Student: The starting design is a nanobody against a DUF3572 family protein from Alphaproteobacteria.

Target: MVSSFCAYSLIFFQGLISRMTQGSIKNSDEAETLALEVLQFVLADEVLQGRFMSITGITPIDFRQAVHEKEFLGGVLDFLLGNETDLLKFCEEYQIDPEQPSIARRLLPGYTNSD

Nanobody: QVQLQESGGGLVAAGGSLRLSCAASGNTSIIGSYGWYRQAPGKERELVASIIKGGLPEYADSVKGRFTISRDNAKNTVYLAMASLKPEDTAVYYCAASRSVLAFILSPAPSAADYWGQGTQVTVSS

How does it sit?

Tutor: All structures and binding effects here are computed, not measured. With each chain numbered sequentially, the binder's CDR2 loop sets I52 against target L43, and L56 against target M53, P60 and F63. In CDR3, V101 and L102 cover the target helix around Q40, while I105 and L106 meet target V67. Each mutant is compared with the reference, the best design so far.

Student: What does L56F do on that M53, P60 and F63 patch?

Tutor: It scores level with the reference, so L56 stays. The ring trades target F63 for Q49, apparently an even exchange.

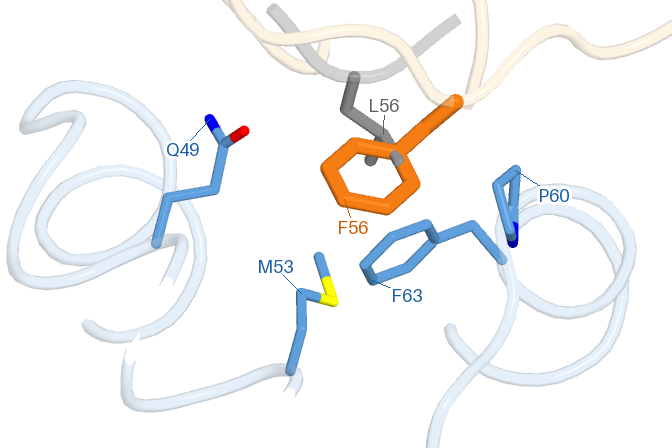
L56F beside target Q49, M53, P60 and F63, with the old side chain gray, the new orange and target residues blue. Each close-up shows one of several predicted models, with close polar atoms joined by dashes; the description keeps to bonds found in a majority of the models.

Student: And P57M with R99P? P57 grazes target P60, and R99 has no stable contact.

Tutor: The pair is predicted to strengthen binding and is kept. Neither side chain gains contacts, but the binder's backbone adds hydrogen bonds from G54 to target L43 and Q49, and from L56 to Q49. CDR2 may settle better, though neither substitution can be credited alone.

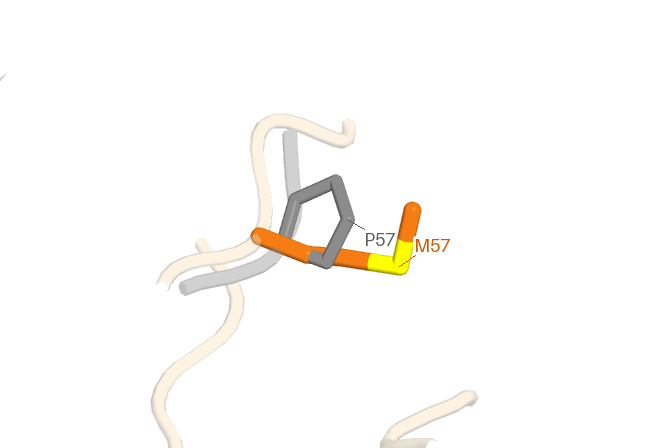
P57M, with no target residue near enough to draw.

Student: E58 brushes target P60, F63 and R64. What about E58I?

Tutor: It scores above the reference and replaces it. Isoleucine rests on target P60, whose nonpolar ring probably suits it better than a carboxylate. Binder K53 and L56 also gain contact with target A44 and L43, respectively.

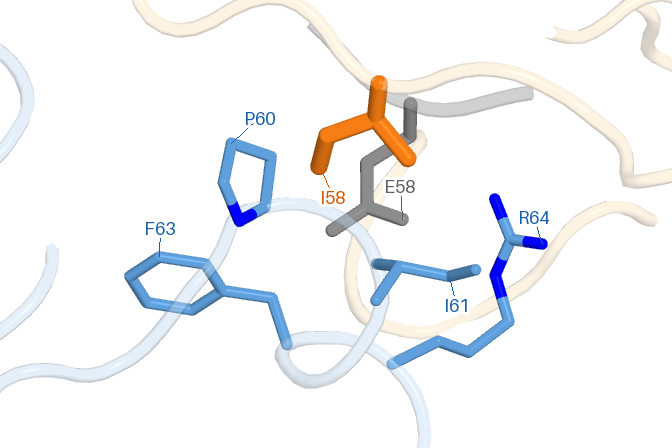
E58I near target P60, I61, F63 and R64.

Student: K53R with I105N? K53 lies against target A44, and I105 against F63 and V67.

Tutor: This mutant scores far below the reference. No reliable pose emerges. A polar amide on that hydrophobic patch is a plausible cause, but K53R may contribute.

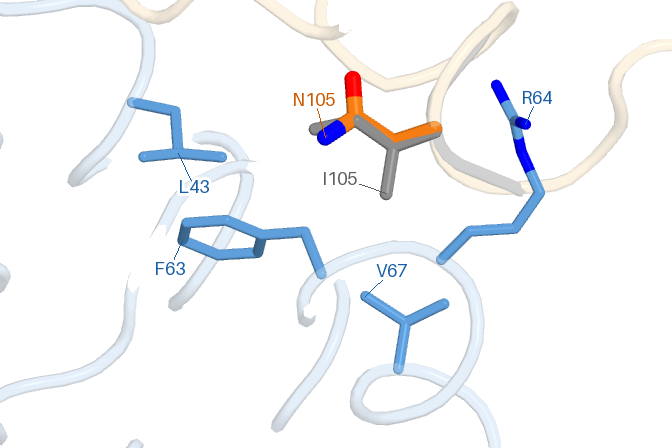
I105N laid onto the earlier pose, with target L43, F63, R64 and V67.

Student: G55K with I58F? G55's backbone hydrogen-bonds to target Q49, and I58 touches P60.

Tutor: They are predicted to weaken binding greatly. F58 reaches target F63, but K55 only skims Q49, and binder G54 loses both hydrogen bonds. The added bulk may unseat the turn.

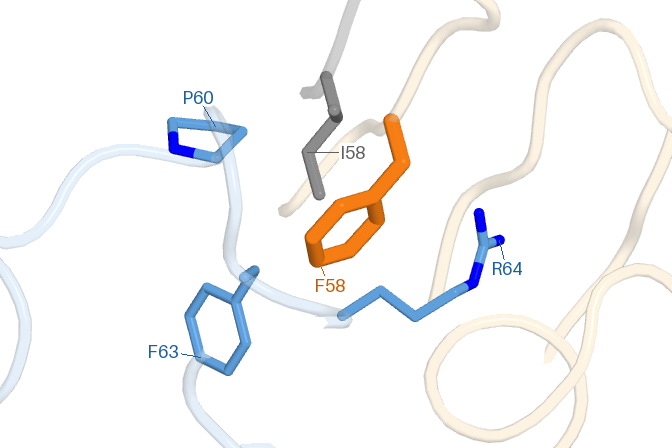
I58F with target P60, F63 and R64.

Student: I52V with L106W? I52 contacts target L43, while L106 touches V67 and bonds to H68 through its backbone.

Tutor: Together they score above the reference, and both carry forward. V52 still meets target L43, W106 adds target L36 to the old contacts, and binder S100 hydrogen-bonds to target Q40. The broad indole may fill more of that surface, though its effect is not isolated.

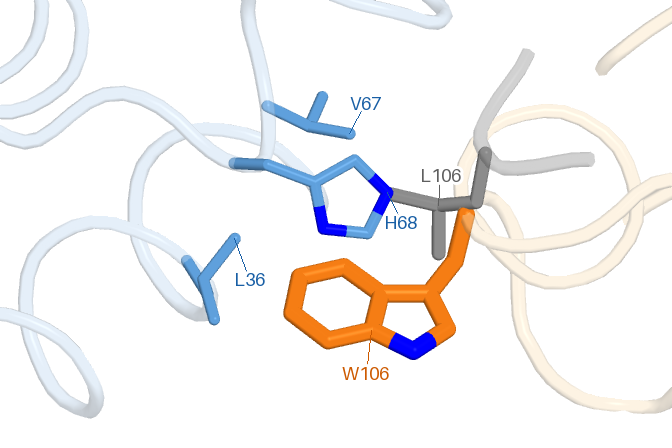
L106W with target L36, V67 and H68.

Student: A113 only grazes target S4. How does A113W fare?

Tutor: It scores far below the reference. The tryptophan finds no lasting partner, while binder I58 loses target P60 and binder W106 its bond to H68. Its bulk may disturb CDR3 and alter the fit elsewhere.

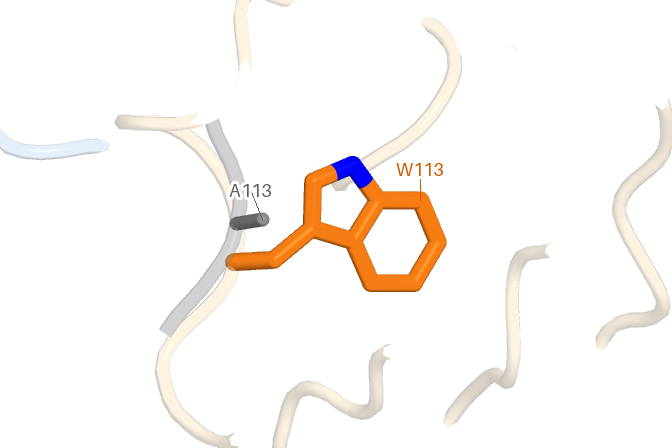
A113W, with no target residue within drawing range.

Student: V52N with S111A? V52 rests on target L43, and S111 brushes S3 and S4.

Tutor: Binding is predicted to weaken sharply. Both new residues make only glancing contacts, and binder K53 and L56 lose some packing. Asparagine probably suits target L43 poorly, though S111A could share the blame.

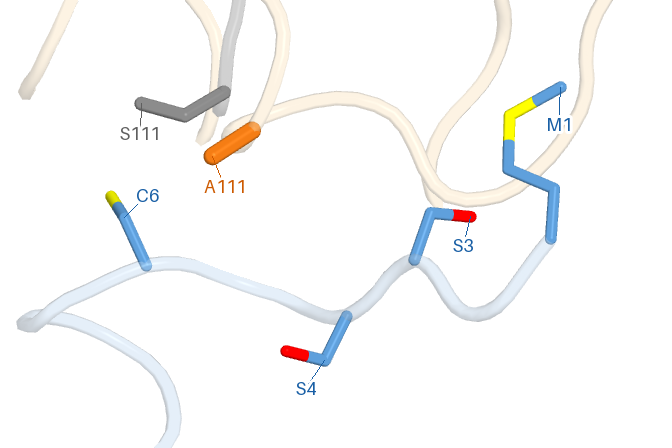
S111A near target M1, S3, S4 and C6.

Student: G55H with S98T? G55 now just skims target Q49, and S98 has no regular partner.

Tutor: The mutant scores far below the reference. T98 stays unengaged. H55 meets target E46 and Q49 and bonds to L43's backbone, but binder G54 and L56 lose their backbone hydrogen bonds. Both mutants replacing G55 lose the G54 bonds, suggesting this turn needs glycine.

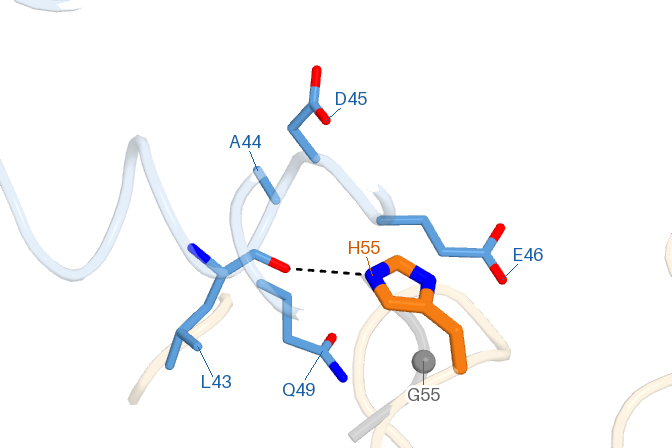
G55H beside target L43, E46 and Q49.

Student: What about D114Y, where aspartate lightly touches target S4?

Tutor: Predicted binding is essentially unchanged, so D114 stays. Tyrosine makes no persistent contact, which fits a peripheral position.

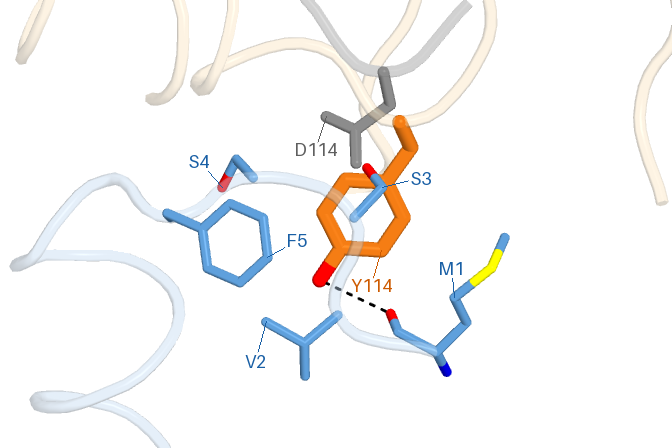
D114Y near target residues M1 to F5.

Student: P108 lies against target R64. And P108Q?

Tutor: This substitution is predicted to strengthen binding and joins the reference. Glutamine keeps that contact, and binder I58 gains target I61. Removing proline's constraint may let the loop adjust.

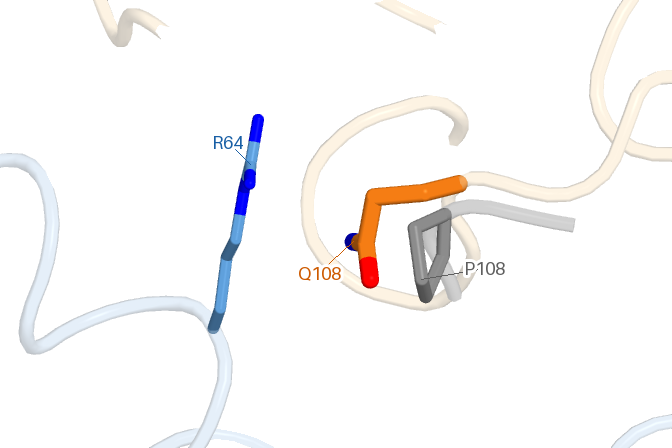
P108Q beside target R64.

Student: I30Y with S100K? I30, in CDR1, has no stable contact, and S100 hydrogen-bonds to target Q40.

Tutor: They score about even with the reference and are not kept. Y30 remains unengaged and K100 merely brushes Q40, but a new backbone bond from binder L102 to Q40 may compensate.

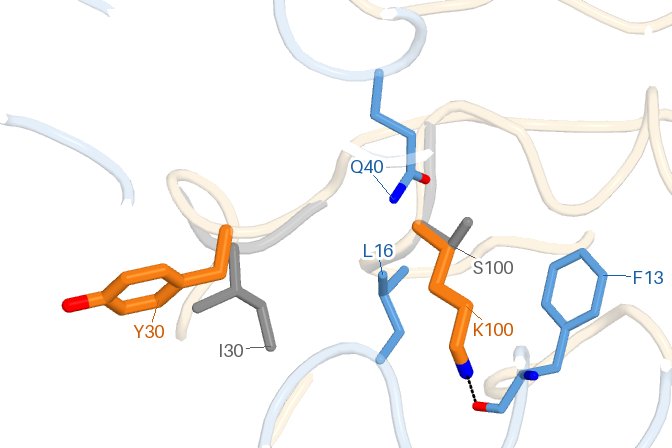
S100K and I30Y, with the old binder laid onto the new pose, and target F13, L16 and Q40.

Student: W106 now contacts target F5, L36, V67 and H68. What does W106R do?

Tutor: It scores about the same, and W106 stays. Arginine only grazes target L36, V67 and H68, and binder V101 loses a backbone bond to target Q40. The contacts do not explain this tolerance.

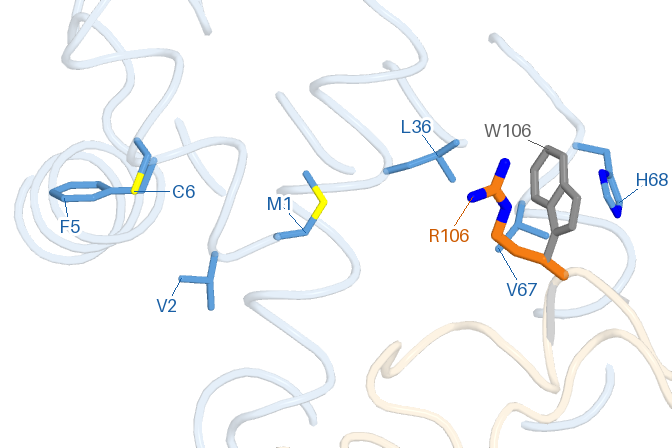
W106R among target F5, L36, V67 and H68.

Student: V52A with G54S? V52 touches target L43, and G54's backbone bonds to L43 and Q49.

Tutor: The pair is predicted to weaken binding greatly. S54 bonds to both partners, but A52 hardly reaches L43, and binder K53 and L56 lose contacts. Alanine may be too small, serine may crowd the turn, or both.

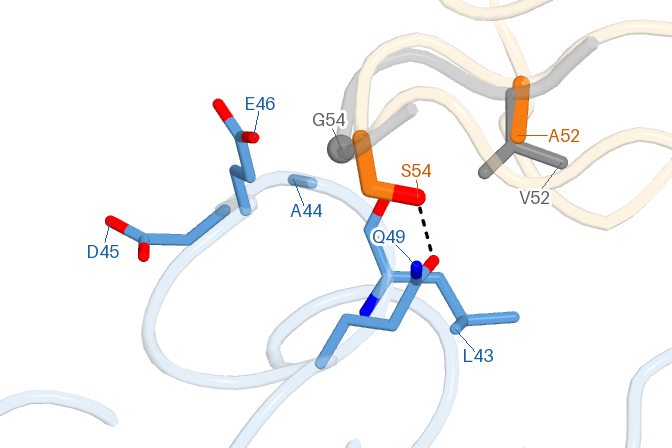
G54S and V52A near target L43, A44 and Q49.

Student: I58D with W106L? I58 meets target P60, I61 and R64, while W106 spans F5, L36, V67 and H68.

Tutor: This scores below the reference. D58 forms a salt bridge with target R64 but loses P60 and I61, and L106 retains only target V67. The charge pair apparently cannot repay the lost packing.

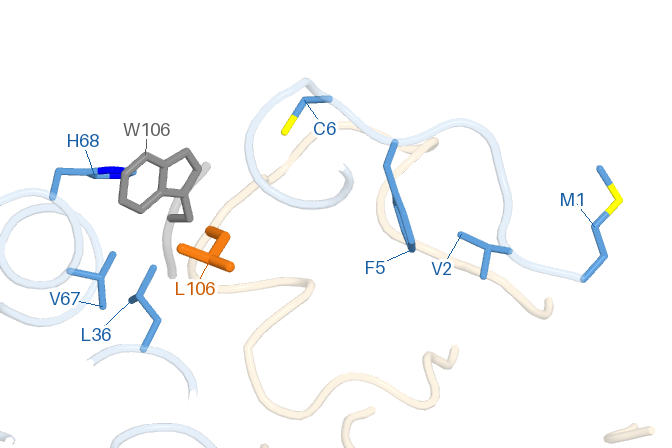
W106L with target F5, L36, V67 and H68.

Student: K53L with G54K? K53 rests on target A44, and G54 bonds to L43 and Q49.

Tutor: They are predicted to weaken binding. The pose shifts, with L53 touching target A44, D45 and E46 and K54 holding no lasting contact. Lysine probably cannot fit where glycine brings the backbone close, though the two effects are not separated.

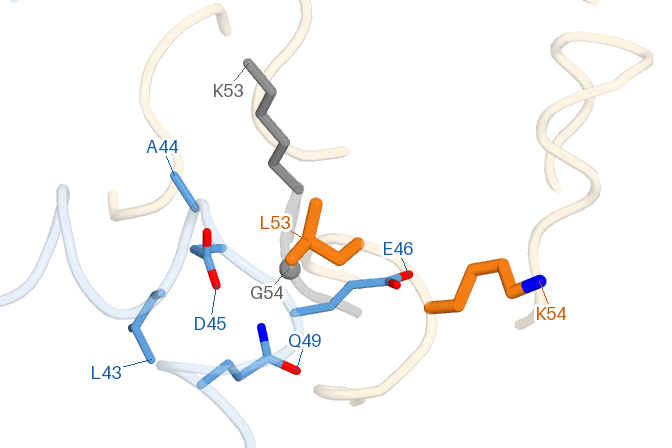
K53L and G54K near target L43, A44, D45, E46 and Q49.

Student: Which design is best overall?

Tutor: The one carrying I52V, P57M, E58I, R99P, L106W and P108Q. It scores far above the start, with a confidently predicted interface.

Sequence: QVQLQESGGGLVAAGGSLRLSCAASGNTSIIGSYGWYRQAPGKERELVASIVKGGLMIYADSVKGRFTISRDNAKNTVYLAMASLKPEDTAVYYCAASPSVLAFIWSQAPSAADYWGQGTQVTVSS

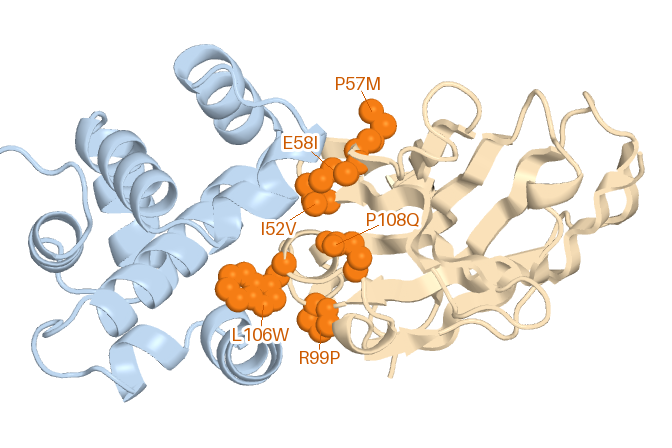
The final complex, with the target pale blue, the binder pale orange and changed side chains as orange spheres.

Student: What does this target want from a binder?

Tutor: The predictions favor hydrophobic packing around a hydrogen-bonded CDR2 turn. That means branched aliphatic residues at binder 52, against target L43, and at 58, against target P60, with leucine or phenylalanine at 56. Glycines at 54 and 55 appear to preserve the backbone bonds to target L43 and Q49.

In CDR3, they favor nonpolar V101, L102 and I105 against the target's helices, and glutamine over proline at 108, beside target R64. Tryptophan at 106 makes broad contact, although arginine scores similarly.

They argue against bulk at binder 113 and, less certainly because those substitutions come paired, against replacing either glycine, shrinking 52 to alanine, or putting polar residues at 52, 58 or 105.